Researcher: The target is the DNA-binding protein Mpal_0536: MGDDELAELRRRRMAQLQSQQMDQQQMDEEKQRAKSAMQMALMQILEPEARERLNTIRLTKPEFAAGVEQQLVMLAQSGRIKQKISDAQLKDLLRQLIPAKKDFNIVRK

The starting design is an 86-residue minibinder: SDQELALRLLYLLIQIQEIVKDDEIFKEIASRILKFASKAEEKGKKELEEKFIDKLLEIVKTSPDPDEAPEKLLKVIDEFEKELDQ

The two are predicted to dock like this:
Amino acid sequence: MGDDELAELRRRRMAQLQSQQMDQQQMDEEKQRAKSAMQMALMQILEPEARERLNTIRLTKPEFAAGVEQQLVMLAQSGRIKQKISDAQLKDLLRQLIPAKKDFNIVRK
Amino acid sequence: SDQELALRLLYLLIQIQEIVKDDEIFKEIASRILKFASKAEEKGKKELEEKFIDKLLEIVKTSPDPDEAPEKLLKVIDEFEKELDQ
Repeated sequence: MGDDELAELRRRRMAQLQSQQMDQQQMDEEKQRAKSAMQMALMQILEPEARERLNTIRLTKPEFAAGVEQQLVMLAQSGRIKQKISDAQLKDLLRQLIPAKKDFNIVRK
Repeated sequence: SDQELALRLLYLLIQIQEIVKDDEIFKEIASRILKFASKAEEKGKKELEEKFIDKLLEIVKTSPDPDEAPEKLLKVIDEFEKELDQ
């Protein structure tokens, strides 16, 4: 009696774990597709060197990079970007946005 | 140039996003800014668009308080929208 119940609990647990694993895989695939779609959109908006600079920033400041990317796409969808943004243009914009040390820049006002 | 204006709009939107904490309020402000800029371009009122961007940038730089900035931004947007529609 106890061995049969234990075997059934193990089968239920194993099926549950497999279902959770499949759900996680589908969620991971959807996240990867969204990231790929964003990167494809940014290829239309940014010159290659500018895109790589933003990718590098994402490694250390992922939320800031995501915000910049969202605004880039929004601006492009509104028809405002007539040509790809160069690395020089992006670098100049980022210098104005990312103070090297906030406490230094805030003091200057 | 058109590219310089686009970069100034990008800078403005990123700065507002840093200040405005409520995502829905930010999206409303961003949408109205882009609609104004597009309409000003269609009407050939680039000088008014530049003044609009300058005024909003001034608010961001001088009044970065997340509790006050949204109201100041929306007030300016409303004033410029009324002027554009005349």

Where do they meet?

Modeller: The binder's first helix lays L7, L10, Y11 and I14 against a largely hydrophobic target surface that includes V68, L72, I85, L93 and L97. Its second helix reaches target Q71 and M74, while binder E41 and E49 form salt bridges with target R80. Every structure and effect described here is computed, not measured.

Researcher: With the binder mutations Q3S and I14L, would you predict a stronger or weaker binder?

Modeller: Weaker, so the starting design remains the baseline. Binder Q3 hydrogen-bonds to target Q89 and the backbone of Q83, which the shorter serine hardly reaches. L14 keeps isoleucine's partners, though binder Q17 loses its hydrogen bond to target Q71. Either mutation could be responsible.

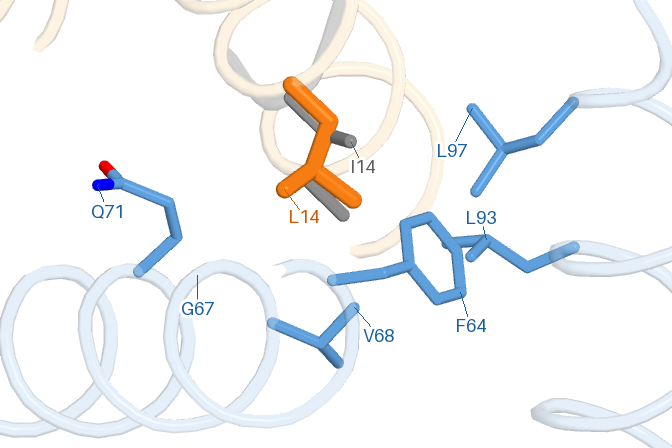
I14L beside target V68, Q71 and L97, with the old side chain gray, the new one orange and target residues blue. The close-ups each come from a single predicted structure, whose polar contacts are dashed; a bond that most other predictions lack is treated as absent in the text.

Researcher: What impact do L7M and A37S have?

Modeller: Predicted binding strength increases, and both enter the baseline. M7 keeps leucine's contacts with target I85 and Q89 and also reaches L93. On the second helix, S37 hydrogen-bonds to target R80, which alanine only grazes, and binder E41 gains a salt bridge to target K82. Both the flexible hydrophobic chain and the new hydroxyl plausibly help.

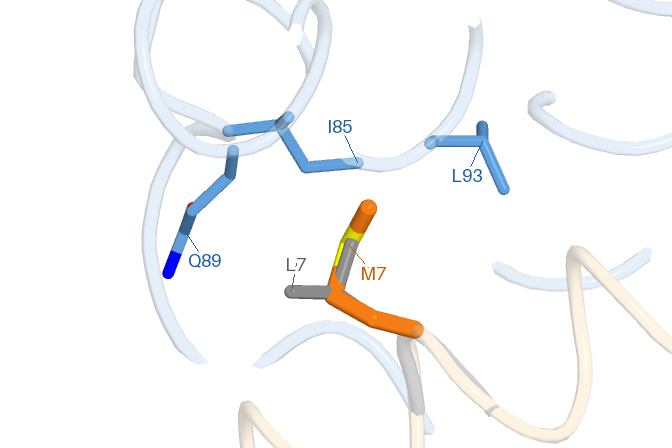
L7M beside target I85, Q89 and L93.

Researcher: True or false: with L10K and L34F, predicted binding falls below the baseline.

Modeller: True, far below. Binder L10 sits among target Q71, L72, L75 and L93, and binder L34 rests on target M74 and S78. The variant cannot be placed reliably, so its contacts are unknown. Burying lysine's charge among leucines is a likely cost, though the larger F34 may contribute.

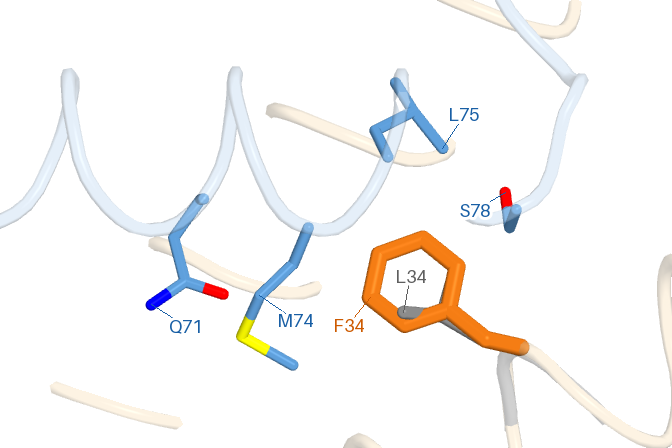
L34F, overlaid on the baseline pose, near target M74, L75 and S78.

Researcher: In which direction do M7Q and E49R push binding?

Modeller: Sharply downward in the prediction, with no dependable bound arrangement. Glutamine would bring a polar amide to methionine's place beside target I85 and L93. On the third helix, E49R replaces a salt-bridge partner of target R80 with a like charge. Both seem unfavorable.

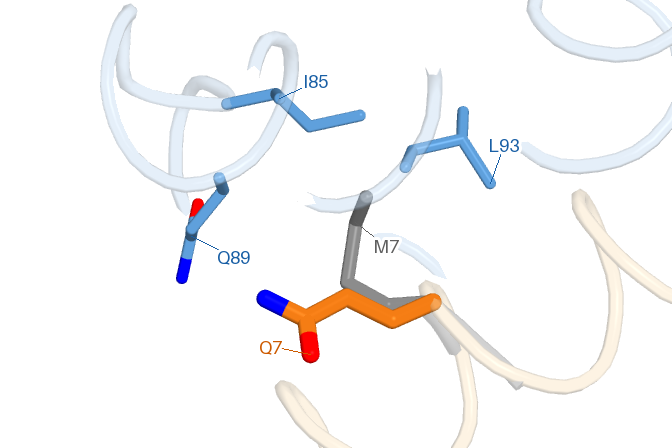
M7Q, overlaid on the baseline pose, near target I85, Q89 and L93.

Researcher: Do L10Y and S38Q weaken or strengthen the grip?

Modeller: They greatly weaken the predicted grip, and the binder's placement becomes uncertain. Tyrosine may be too bulky and polar for the space L10 fills. In the baseline, binder S38 hydrogen-bonds to the backbone of target S78, but what glutamine does there is unresolved.

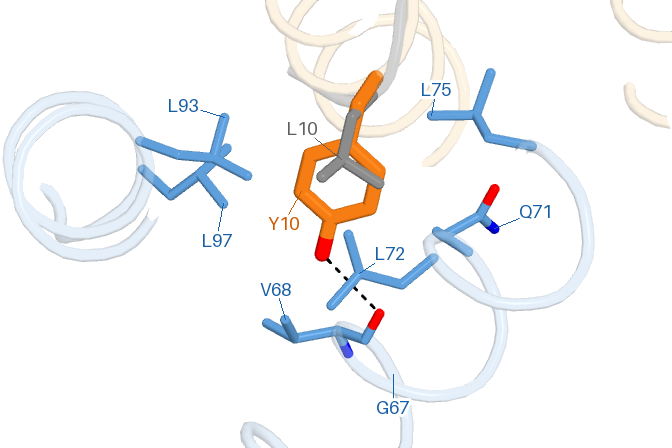
L10Y among target Q71, L72, L75 and L93.

Researcher: Would Y11T and I14M make a stronger or weaker binder?

Modeller: A weaker one, as modelled. Binder Y11 spans target L93, Q96 and L97, whereas the small threonine retains only Q96. M14 keeps isoleucine's partners and adds target G67. Losing the ring's cover over the leucines is a plausible cause, though this trial does not isolate it.

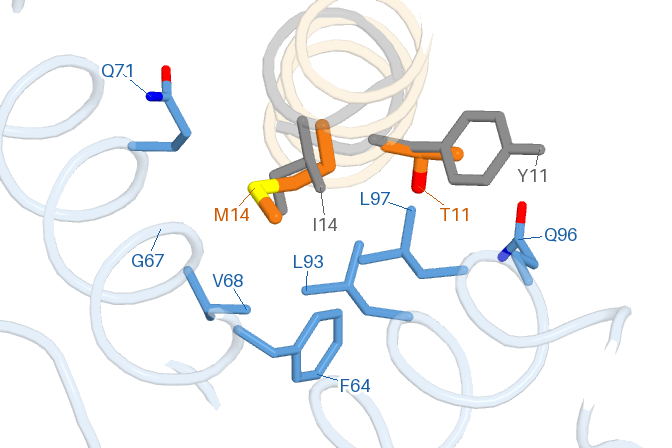
Y11T and I14M near target G67, V68, L93, Q96 and L97.

Researcher: Identify the impact of L9F and L34E.

Modeller: Computed binding strength decreases greatly. F9 keeps target L75 and adds R80. E34 trades leucine's packing against target M74 and S78 for a salt bridge to R80. Meanwhile, binder F26 leaves target Q71, and binder E41 loses its packing against target R80 and its bridge to K82. The new charge pair seems a poor exchange for all this.

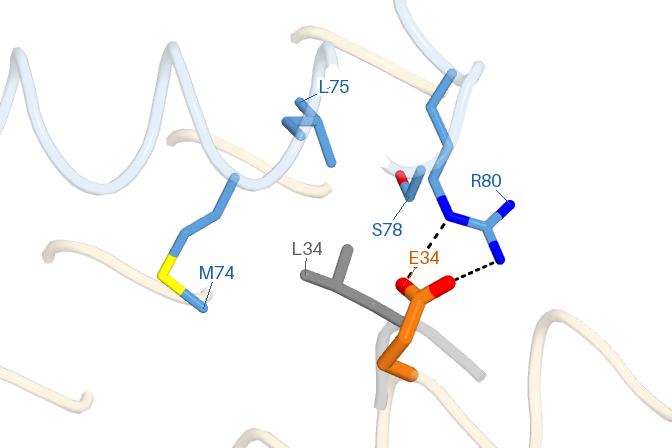
L34E beside target M74, L75, S78 and R80.

Researcher: True or false: with L10F and S37T, the design is expected to bind less well than the baseline.

Modeller: True, much less well, and no trustworthy complex emerges. Phenylalanine is hydrophobic, but its rigid ring may not fit between the target leucines around binder L10. Threonine adds a methyl group beside the hydroxyl that bonds to target R80, which could also interfere.

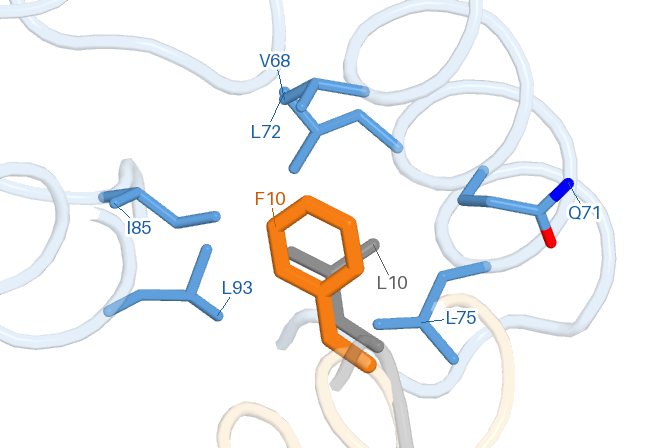
L10F among target Q71, L72, L75 and L93.

Researcher: Which way do I14L and Q17I move binding?

Modeller: Downward, by prediction. L14 still meets target V68, Q71 and L97, while I17 cannot make glutamine's hydrogen bond to target Q71. Binder L13 and E41 also stop packing against target Q71 and R80, respectively. Both trials containing I14L fare worse, hinting that isoleucine's shape matters, but neither tests it alone.

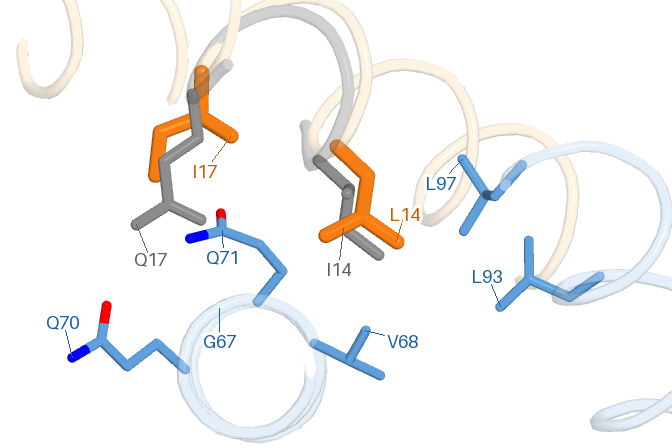
I14L and Q17I near target V68, Q70, Q71 and L97.

Researcher: Do Q3Y and S37E loosen or tighten the hold?

Modeller: They loosen the modelled hold greatly. Y3 lies against target Q89 but lacks glutamine's hydrogen bonds. E37 replaces serine's hydrogen bond to target R80 with a salt bridge, while binder E41 loses its packing there and its bridge to target K82. Another acid may crowd an arginine that already has partners.

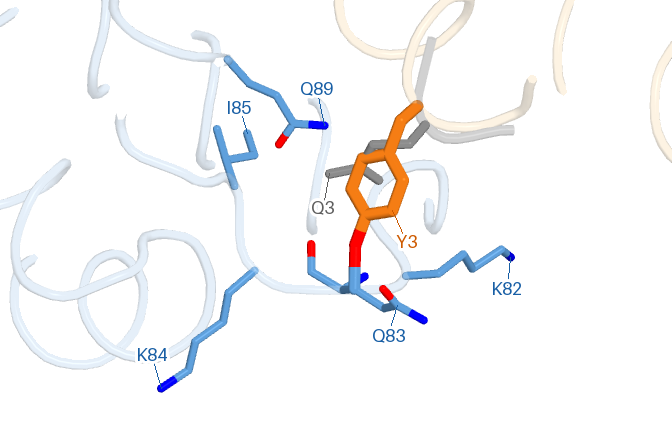
Q3Y beside target Q83, K84 and Q89.

Researcher: If F26Y and S38F were made, would you expect stronger or weaker binding?

Modeller: Weaker. On the second helix, Y26 hydrogen-bonds to target Q71 where phenylalanine simply packs. F38 only brushes target S78, without serine's bond to its backbone. One hydrogen bond replaces another, and the contacts do not clearly explain the decline.

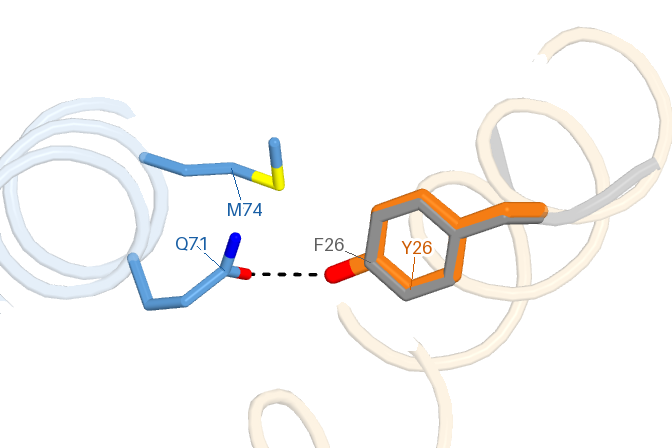
F26Y near target Q71 and M74, with the old binder overlaid on the new pose.

Researcher: How do L9F and S38T affect binding strength?

Modeller: It is predicted to decrease. F9 touches target L75 just as leucine does, T38 makes no lasting contact, and binder E41 loses its bridge to target K82. The larger ring gains no new partner here, but the cost cannot be assigned to either mutation.

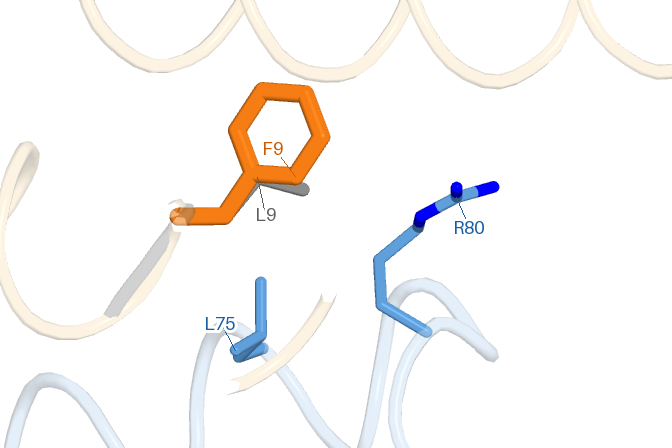
L9F beside target L75 and R80.

Researcher: True or false: I14D and S38Q leave predicted binding below the baseline.

Modeller: True, by a wide margin. D14 keeps only target L97, losing V68 and Q71, and binder L13 and F26 also lose target Q71. Q38 merely skims target S78 and R80. A short, charged aspartate probably suits isoleucine's hydrophobic patch poorly.

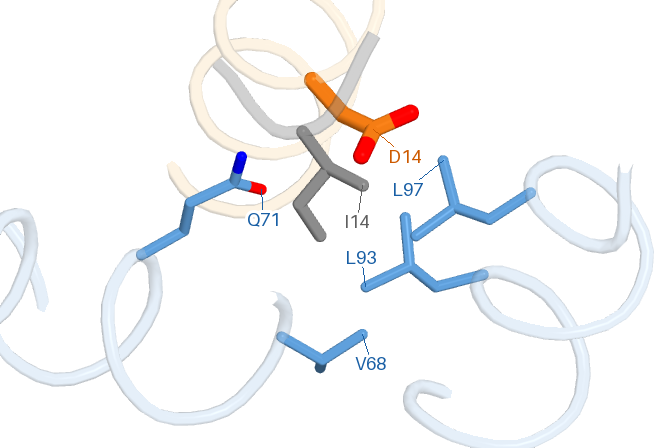
I14D near target V68, Q71, L93 and L97.

Researcher: In which direction do L10Y and Q17L take binding?

Modeller: Steeply downward in the prediction, leaving no reliable placement. L17 cannot supply glutamine's hydrogen bond to target Q71. More tellingly, every trial replacing binder L10 ends this way whatever accompanies it, suggesting that the site selects for leucine's size and shape.

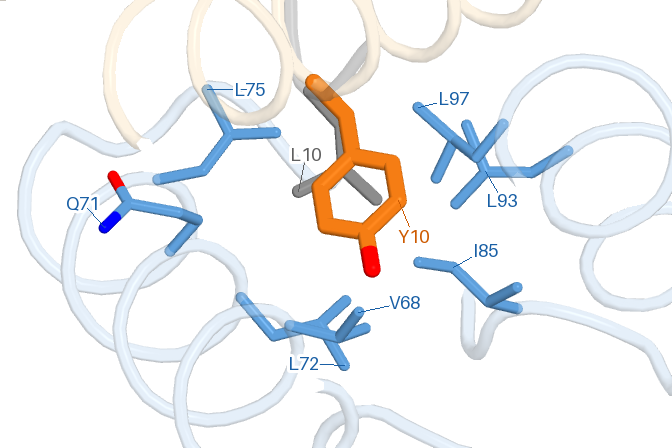
L10Y, overlaid on the baseline pose, among target Q71, L72, L75 and L93.

Researcher: Do A6V and Q17H weaken or strengthen the grip?

Modeller: They strengthen the predicted grip and join M7 and S37 in the baseline. On the first helix, V6 packs against target R80, which alanine scarcely reaches. H17 gives up the hydrogen bond to target Q71, so that bond appears dispensable. Binder D2 gains a salt bridge to target R80 as binder E41 loses its own. Binder I14 and A30 pick up target L93 and M74, respectively, while binder L13 leaves target Q71. The gain may come from this broader resettling.

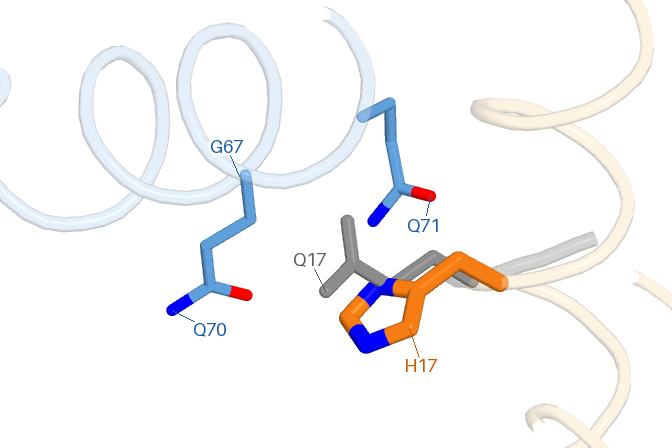
Q17H beside target G67, Q70 and Q71.

Researcher: Would V6Y and H17M give a stronger or weaker binder than this baseline?

Modeller: A much weaker one, as computed. Y6 touches target I81 as well as R80, and M17 meets target G67, where histidine only grazes Q70 and Q71. However, the bridge to target R80 shifts from binder D2 back to E41, and binder I14 and L34 lose target L93 and L75, respectively. The bulky tyrosine may be wedging the surfaces apart.

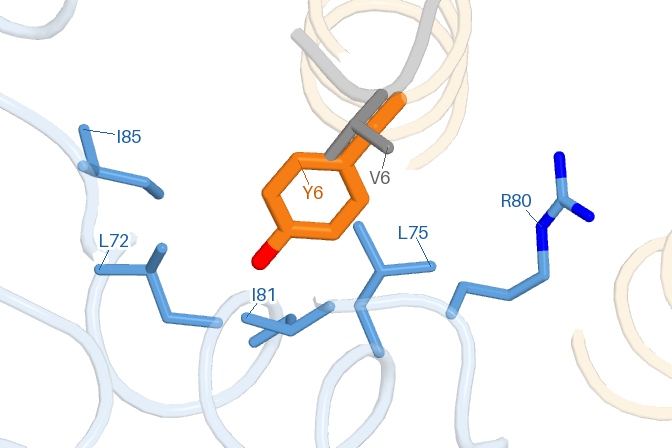
V6Y near target L75, R80 and I81.

Researcher: Identify the impact of M7S and A30M.

Modeller: Predicted binding strength decreases. S7 hydrogen-bonds to target Q89 but gives up methionine's packing with I85 and L93. M30, like alanine, contacts target M74. Binder Q3 trades its bond to target Q83 for a backbone hydrogen bond with Q89, binder L13 gains target L75, and binder F26 loses target Q71. Together with the M7Q trial, this suggests that position 7 prefers a hydrophobic chain.

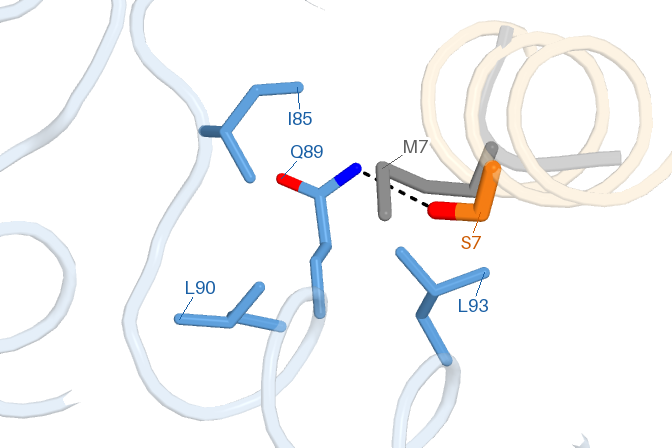
M7S beside target I85, Q89, L90 and L93.

Researcher: True or false: with S38L and P66A, the binder no longer matches the baseline.

Modeller: False; it is predicted to bind about as well, and the baseline stays. L38 loses serine's bond to the backbone of target S78 and only skirts that region. Binder position 66, in a loop, has no stable target contact as either residue. The S38 bond therefore seems inessential, and its loss alone is unlikely to explain the earlier declines.

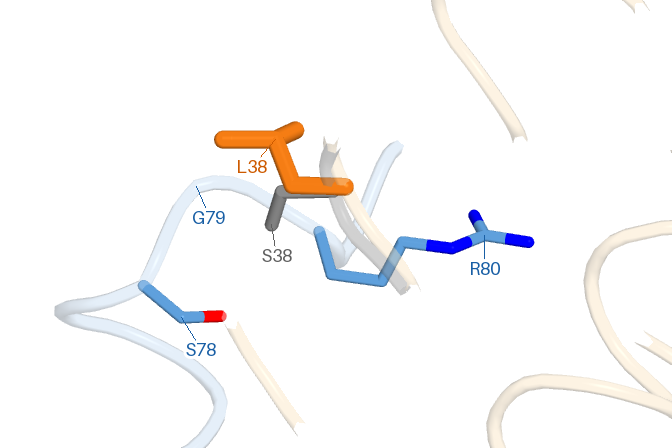
S38L near target S78, G79 and R80.

Researcher: Which design is best overall?

Modeller: The one carrying A6V, L7M, Q17H and A37S, which is predicted to bind far better than the start and has a confidently modelled interface: SDQELVMRLLYLLIQIHEIVKDDEIFKEIASRILKFSSKAEEKGKKELEEKFIDKLLEIVKTSPDPDEAPEKLLKVIDEFEKELDQ

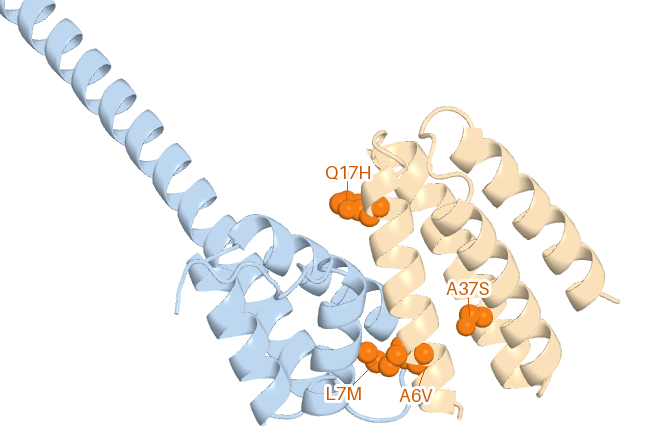
The whole final complex, with the target pale blue, the binder pale orange and the side chains changed by A6V, L7M, Q17H and A37S as orange spheres.

Researcher: What does this target want from a binder?

Modeller: Because the mutations come in pairs, individual preferences are inferences. The predictions favor a hydrophobic first-helix face, with leucine at 10 among target L72, L75 and L93, methionine at 7 reaching target I85 and L93, tyrosine at 11 covering target L93 and L97, and isoleucine at 14 beside target V68. From the second helix, binder L34 covers target M74 and L75.

Around that core, they favor glutamine at 3 for hydrogen bonds to the target's loop backbone and Q89. Target R80 is best served by a compact valine at binder position 6, serine at 37 and acids at 2 and 49, while binder E41 pairs with target K82. The hydrogen bonds from binder positions 17 and 38 appear optional.

The predictions disfavor charges at binder positions 10, 14 and 34, aromatic rings at 3, 6, 9 and 10, polar residues at 7, and a positive charge at 49. An added salt bridge or hydrogen bond does not appear to repay the loss of hydrophobic packing.